# Nanobody design against a Yersinia ProQ/FINO protein

The target was a Yersinia protein of the ProQ/FINO family, possibly a single domain of it. Its site was mostly helical, with an adjoining loop and a strand residue.

Target sequence: MSIMQGDWPALFNSQQPRLMTINIREDFYHDTERRALPLSHKVLCRCLRAITRSPNYLSQILMDAPRYDLDGVAHGQVTGQEYQYALECLAKMN

Starting nanobody (VHH): QVQLVESGGGSVQAGGSLRLSCAASGSISDIEVYGWFRQAPGKEREGVAALLTIGGSTYYADSVKGRFTVSLDNAKNTVYLQMNSLKPEDTALYYCAADQTPLTRNLLSTGYAYWGQGTQVTVSA

A model of the two together, with the target as the first chain:
């Protein structure tokens, strides 16, 4: 998370990362290339995996919760399938 | 890295069945979703089915719901696609794909991190 806070503060400037839009990984890839940031796709994927698997992120995946793009603009909502997957991930951690 | 090797493709008459296999190897402990995709000649690659490794939840394209079933054998690290009631429009090169961050993607979109070489399925009228 700390690696990404400086480059995408609209998503990572809080104690808790915001729920991200579906397909945001491709947006990170494109934005990294456009801005010539020193972040590989491999590093981005590892960071995203760590963030999205964290209890702090998973606990926010509630029915109809809004999702946010790189600029902090709300696009889309949590679906029942996404909510169920989050519950399954949290249960496996215990 | 992750290697994916598909098998089980072939030719079958309409109404028939085939089962595709995808053997996964390498650094697979971080894989959280497997997907099946297909590409017909002259068309874009499209998502067919996806399976989440935690909980086993499955997702299907509308065109294959009720006919195709995706499953995972954890002991063999092998993903299957059972294809029943096959139609000529199912003719395509079928790809297995794997990804680490399913919560940041559309499970039927082509943005998966790892891909196999594909196996051909041909359905004759």
């Amino acid at each position: 998370m700390s690696i990404m806070q400086g480059d995408w503060p609209a998503l990572f400037n809080s104690q808790q990362p915001r729920l991200m839009t579906i397909n945001i990984r491709e947006d990170f890839y494109h934005d990294t290339e456009r801005r010539a940031l020193p972040l590989s796709h491999k590093v981005l994927c590892r960071c995203l995996r760590a963030i999205t698997r964290s209890p702090n992120y998973l606990s926010q995946i509630l029915m109809d919760a809004p999702r946010y793009d790189l600029d902090g603009v709300a696009h889309g909502q949590v679906t029942g399938q996404e909510y169920q997957y989050a519950l399954e991930c949290l249960a496996k951690m215990n | 890295q992750v290697q994916l090797v598909e098998s089980g493709g072939g030719s079958v008459q309409a109404g028939g069945s085939l089962r595709l296999s995808c053997a996964a190897s390498g650094s697979i402990s971080d894989i959280e979703v497997y997907g099946w995709f297909r590409q017909a000649p002259g068309k874009e690659r499209e998502g067919v089915a996806a399976l989440l490794t935690i909980g086993g939840s499955t997702y299907y394209a509308d065109s294959v719901k009720g006919r195709f079933t995706v499953s995972l054998d954890n002991a063999k690290n092998t993903v299957y696609l059972q294809m029943n009631s096959l139609k000529p429009e199912d003719t395509a090169l079928y790809y297995c794909a794997a990804d680490q961050t399913p919560l940041t993607r559309n499970l039927l979109s082509t943005g998966y991190a790892y891909w196999g070489q594909g196996t051909q399925v041909t359905v004759s009228a």

Numbering is sequential along each chain and follows no antibody scheme. Nothing was measured experimentally; all structures and binding effects were computational predictions.

Initially, CDR1 faced target Arg49 and Arg53, CDR2 lay along the helix carrying target Tyr85, and CDR3 reached toward target Asn23 and Arg25. Each round modified the template, meaning the best design so far.

## Round 1: E32G/S57M

Predicted binding was weaker with E32G/S57M. CDR1 Glu32 had formed salt bridges with target Arg49 and Arg53 and a hydrogen bond with target Tyr85, while CDR2 Ser57 had grazed target Glu88. The variant could not be placed reliably. Losing the carboxylate was a plausible cause, though neither substitution was tested alone.

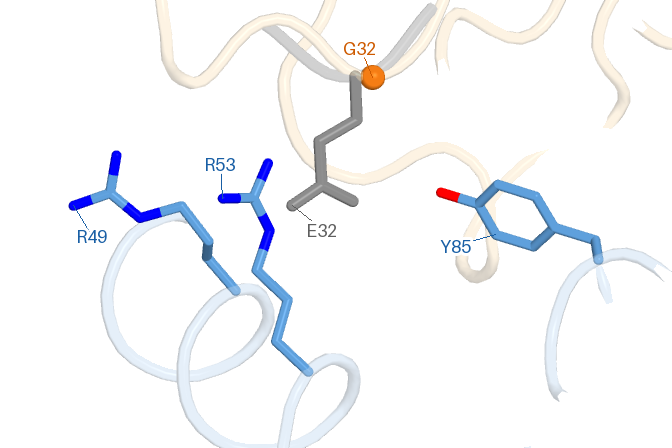
E32G with target Arg49, Arg53 and Tyr85, showing the old side chain in gray, the new in orange and the target in blue. Throughout, dashed lines are the polar contacts of just the one model drawn; the text counts only contacts that most of the models share.

## Round 2: D30E/E32Q

D30E/E32Q was expected to hurt. In CDR1, it lengthened Asp30, a salt-bridge partner of target Arg49, and neutralized Glu32. No dependable binding geometry emerged, so poorer pairing with the target arginines was only an inference.

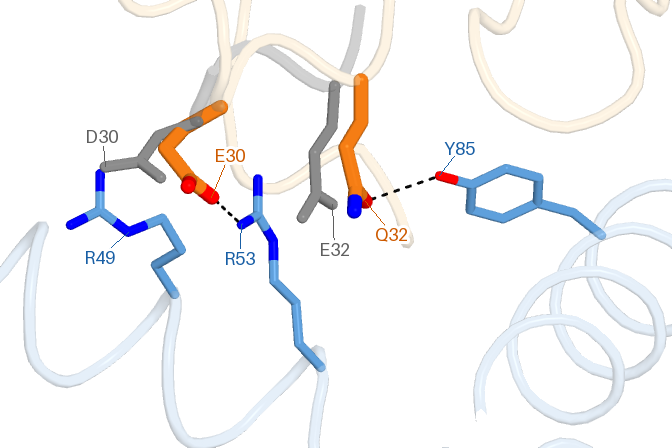
D30E/E32Q beside target Arg49, Arg53 and Tyr85.

## Round 3: G55A

G55A was predicted to be deleterious. CDR2 Gly55 had only brushed target Glu88, and the alanine variant's placement was uncertain. The loop may have needed a backbone shape that glycine adopts more easily.

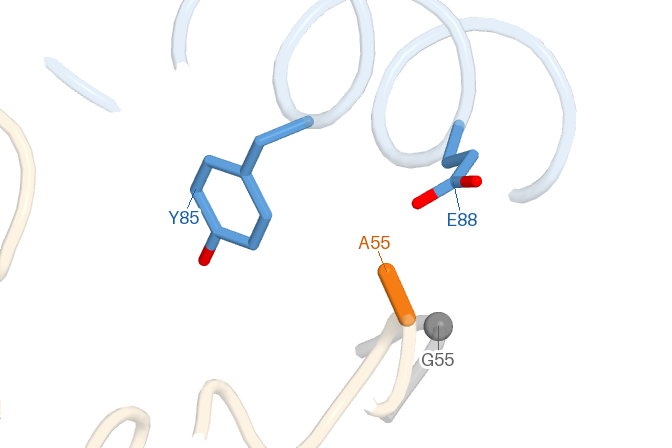
G55A near target Tyr85 and Glu88.

## Round 4: E32K/T101N

E32K/T101N was computed to be unfavorable. CDR3 Thr101 had hydrogen-bonded to target Arg25 and rested against target Leu48 and Arg49. Asparagine may have fitted there poorly, or binder Lys32 may have repelled the target arginines, but the modelled complex was too uncertain to tell.

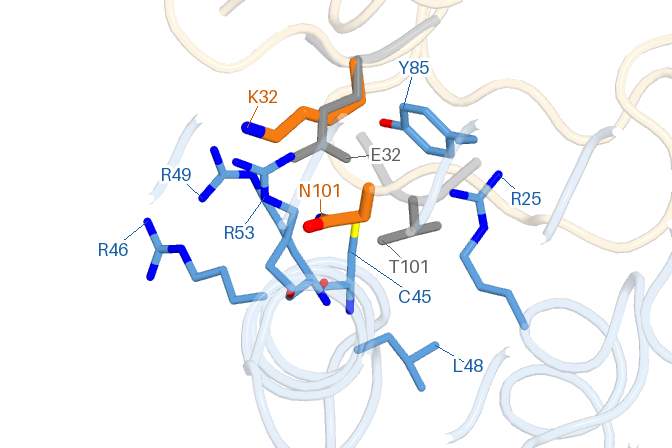
E32K/T101N overlaid on the template's pose, with target Arg25, Cys45, Arg46, Leu48, Arg49, Arg53 and Tyr85.

## Round 5: L103Y

L103Y weakened predicted binding. CDR3 Leu103 had nestled among target Thr52, Ile61 and Tyr85. A larger ring with a polar tip may not have suited that space, although the new contacts could not be established.

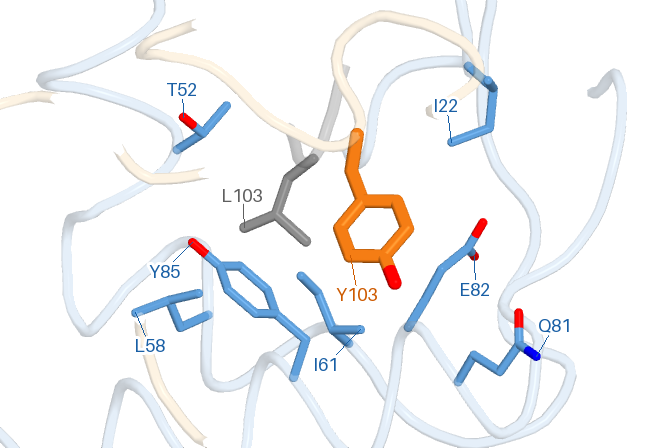
L103Y among target Ile22, Thr52, Leu58, Ile61, Gln81, Glu82 and Tyr85.

## Round 6: G56P

G56P was expected to hurt. Contacts did not explain this, since CDR2 Gly56 had no persistent target partner and the variant had no reliable orientation. Proline's constrained backbone may have distorted the loop.

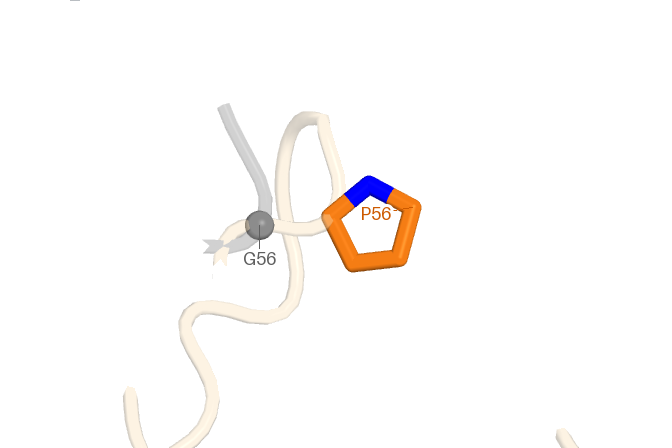
G56P, with no target residue close enough to draw.

## Round 7: Y112R/A113G

Y112R/A113G was predicted to be deleterious, leaving the starting design as the template. CDR3 Tyr112 and Ala113 had both skimmed target Arg25, and the variant's contacts were unresolved. Charge repulsion or a looser loop could have contributed.

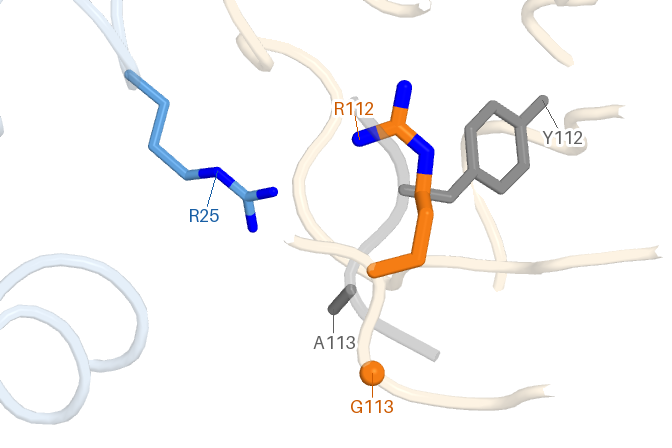
Y112R/A113G beside target Arg25.

## Round 8: T104L

Predicted binding was stronger with T104L, which entered the template. CDR3 Thr104 had lain against target Ile24 and shared a backbone-to-backbone hydrogen bond with target Asn23. Leucine kept both and also reached target Met20, Leu48 and Thr52, apparently filling a largely nonpolar pocket better. Binder Leu103 gained a backbone hydrogen bond to target Arg67.

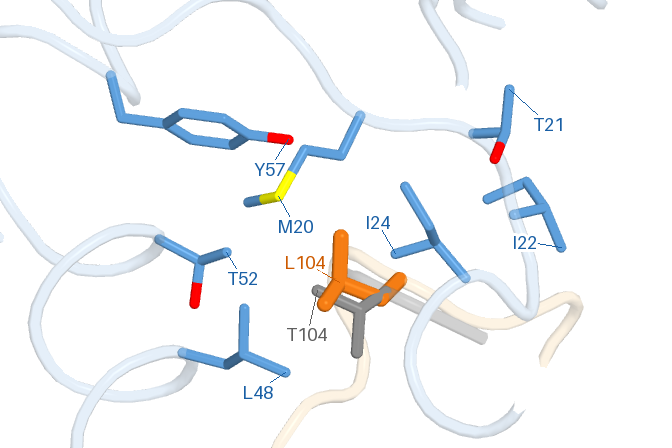
T104L among target Met20, Thr21, Ile22, Ile24, Leu48, Thr52 and Tyr57.

## Round 9: Y112Q

Y112Q was computed to be strongly unfavorable. The variant could not be positioned with confidence, and binder Tyr112's marginal contact with target Arg25 did not explain so large an effect. Its ring may have supported the fold of CDR3, which would also fit round 7.

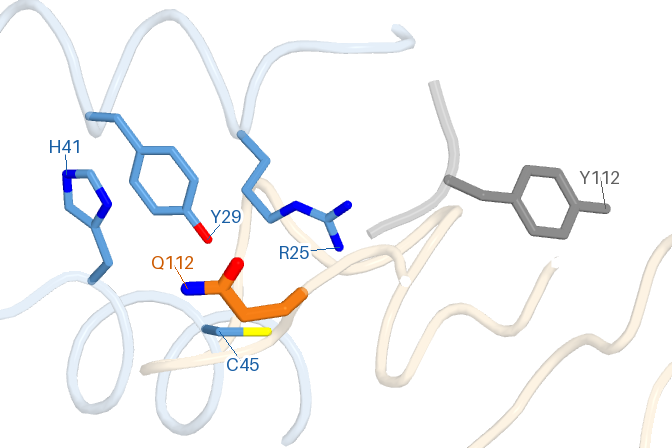
Y112Q overlaid on the template's pose, with target Arg25, Tyr29, His41 and Cys45.

## Round 10: T101Y/G111E

With T101Y/G111E, predicted binding was much weaker. Binder Thr101 had hydrogen-bonded to target Arg25 and leaned on target Arg49, while CDR3 Gly111 had grazed target Arg25 and Glu26. No trustworthy complex emerged, but either larger side chain could have crowded the interface.

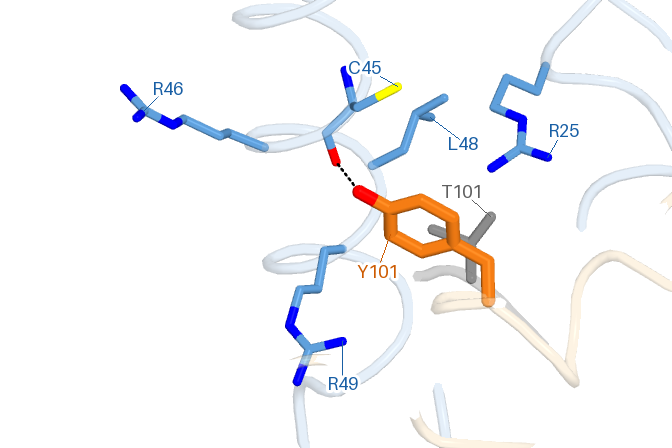
T101Y near target Arg25, Cys45, Arg46, Leu48 and Arg49.

## Round 11: I54D/D99E

I54D/D99E was expected to hurt badly. CDR2 Ile54 had covered target Tyr85, Cys89 and Lys92, and CDR3 Asp99 had formed a salt bridge with target Arg25. The new arrangement was uncertain. Replacing nonpolar packing with a charge may have been costly, as may lengthening an already paired acid.

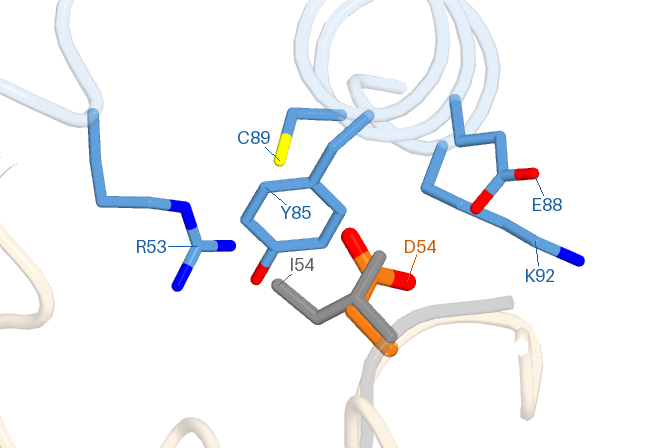
I54D overlaid on the template's pose, with target Arg53, Tyr85, Glu88, Cys89 and Lys92.

## Round 12: T53R/R105F

T53R/R105F was predicted to be beneficial, and both substitutions were carried forward. CDR2 position 53 had no lasting target contact before or after. CDR3 Arg105 had hydrogen-bonded to target Asn23 but sat near the positive target Arg25, whereas phenylalanine lightly touched both and target Ile22. Binder Leu103 gained packing against target Glu82, and binder Leu104 against target Arg25. Relief of repulsion was a plausible explanation, though neither substitution was isolated.

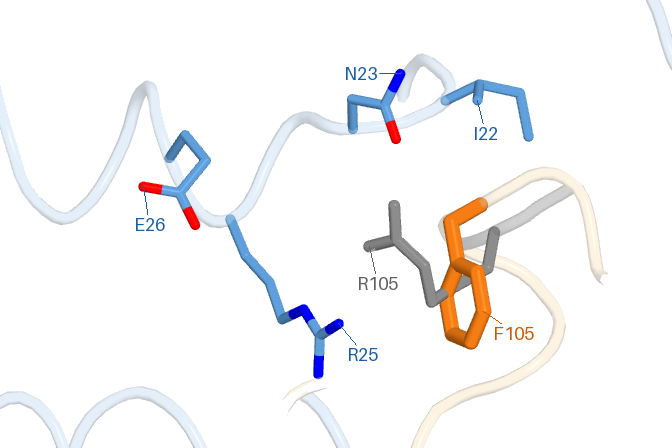
R105F beside target Ile22, Asn23, Arg25 and Glu26.

## Round 13: I54V/A113F

I54V/A113F was predicted to be roughly neutral and was not retained. The shorter binder Val54 still met target Glu88, Cys89 and Lys92 but lost target Tyr85. Binder Phe113 reached target His41, Lys42 and Cys45, where alanine had only skimmed target Arg25, and binder Thr101 gained contact with target Leu48. Gains and losses may have cancelled.

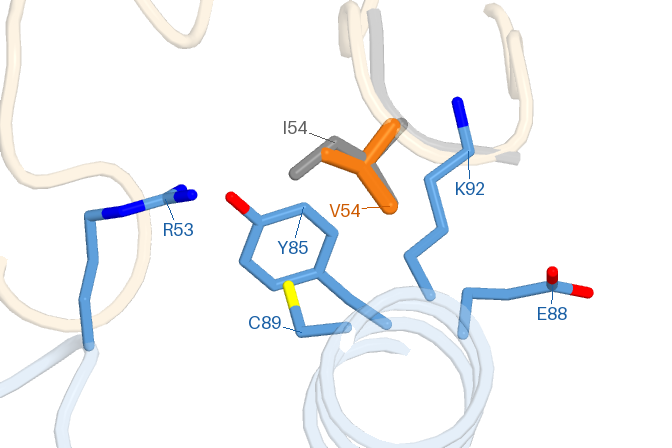
I54V with target Arg53, Tyr85, Glu88, Cys89 and Lys92.

## Round 14: G55T

G55T was computed to be unfavorable. Threonine pressed against target Tyr85 and Glu88, where glycine had made little contact, and hydrogen bonds appeared from binder Ser57 to target Glu88 and from the binder Ile54 backbone to target Lys92. However, Ile54 lost packing against target Glu88 and Cys89, and target Arg49 lost packing with binder Gln100 while nearing the like-charged binder Arg53. As in round 3, adding a side chain here may have disturbed CDR2.

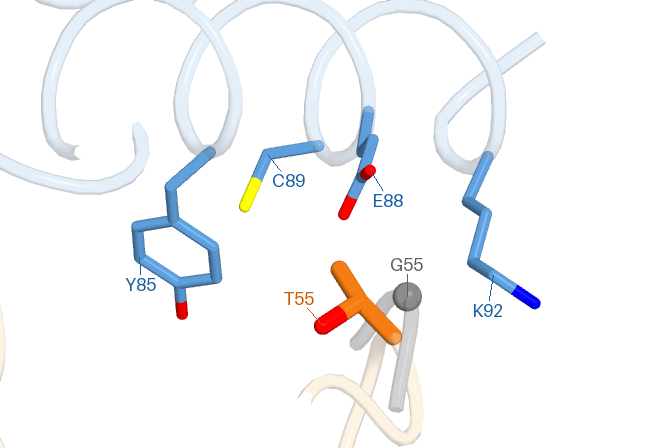
G55T near target Tyr85, Glu88, Cys89 and Lys92.

## Round 15: L103I/L104F

Predicted binding was far weaker after L103I/L104F. Binder Ile103 kept target Tyr85 and exchanged target Glu82 for Thr52 and Ile61. Binder Phe104 retained leucine's partners and added target Ile24, and both positions kept their backbone hydrogen bonds. These contacts did not explain the drop, though altered branching or a bulky ring might have strained the fit.

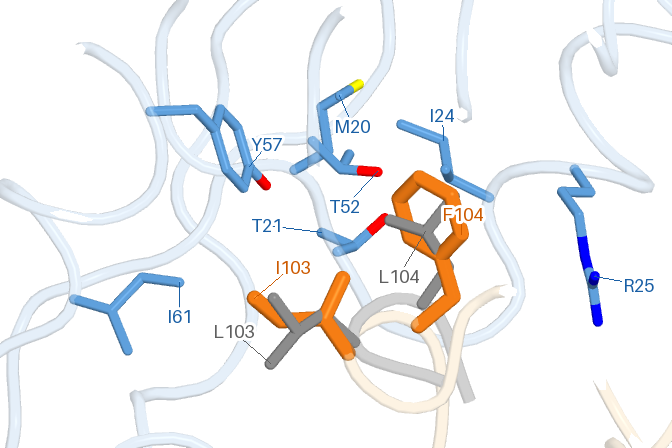
L103I/L104F among target Met20, Thr21, Ile24, Arg25, Thr52, Tyr57 and Ile61.

## Round 16: F105I

F105I was expected to help and joined the template. Like phenylalanine, isoleucine only brushed target Ile22, Asn23 and Arg25, so its own contacts offered no explanation. Binder Leu107 gained packing against target Gln81 while binder Leu104 lost it against target Arg25, suggesting that CDR3 had settled differently.

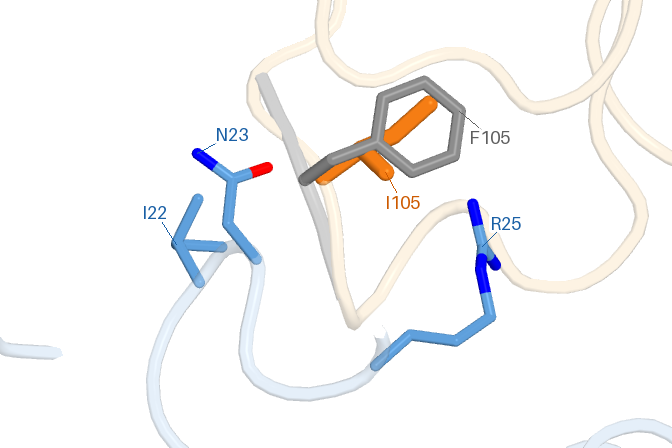
F105I beside target Ile22, Asn23 and Arg25.

## Round 17: Y59I/Q100D

Y59I/Q100D was computed to be favorable and was kept. CDR2 position 59 rested on target Gln81 before and after. CDR3 Gln100 had grazed target Cys45 and Arg49, whereas aspartate lay against Arg49, formed a salt bridge with it and made a backbone hydrogen bond to target Arg53.

That arginine also gained a salt bridge and a backbone hydrogen bond with binder Asp30, while losing its salt bridge with binder Glu32. Binder Thr101 traded its contacts with target Arg25 and Arg49 for target Thr52. Better charge pairing probably contributed, but Q100D was not tested alone.

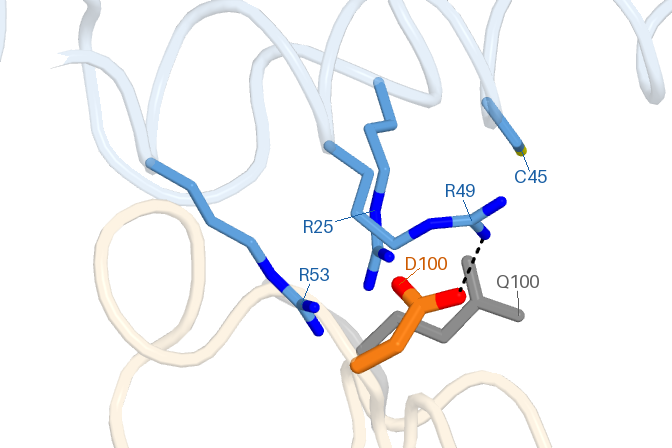
Q100D with target Arg25, Cys45, Arg49 and Arg53.

## The best design

The round 17 design was best overall, with far stronger predicted binding than the start and a confidently modelled interface. It carried T53R/Y59I/Q100D/T104L/R105I.

Final sequence: QVQLVESGGGSVQAGGSLRLSCAASGSISDIEVYGWFRQAPGKEREGVAALLRIGGSTIYADSVKGRFTVSLDNAKNTVYLQMNSLKPEDTALYYCAADDTPLLINLLSTGYAYWGQGTQVTVSA

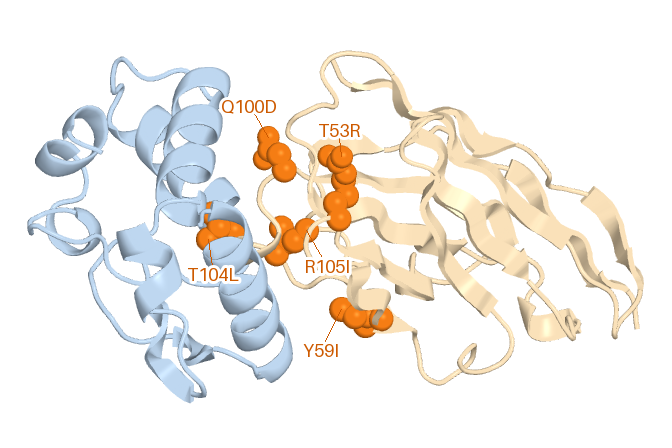
The final complex, with the target in pale blue, the binder in pale orange and side chains that differ from the start as orange spheres.

## What the predictions favored

The predictions favored aliphatic side chains on the target's nonpolar surfaces. The clearest case was binder Leu104, against target Met20, Ile24, Leu48 and Thr52. Binder Leu52, Ile54, Pro102 and Leu103 gathered around target Tyr85, and the CDR3 backbone hydrogen-bonded to target Asn23, Arg25 and Arg67.

Acids were favored opposite the target's arginines, with binder Asp30 and Asp100 facing Arg49 and Arg53, and binder Asp99 facing Arg25. At binder position 105, also near Arg25, uncharged isoleucine fared best of the residues tried. Every variant replacing binder Glu32 fared worse, but each carried another substitution, and Glu32 was not among the final interface's main contacts.

On the binder, the predictions argued against tyrosine at 103 and against replacing Gly55, Gly56 or Tyr112, even though those three made little or no target contact. Paired substitutions gave less certain warnings against a charge at 54 and aromatic bulk at 101 or 104.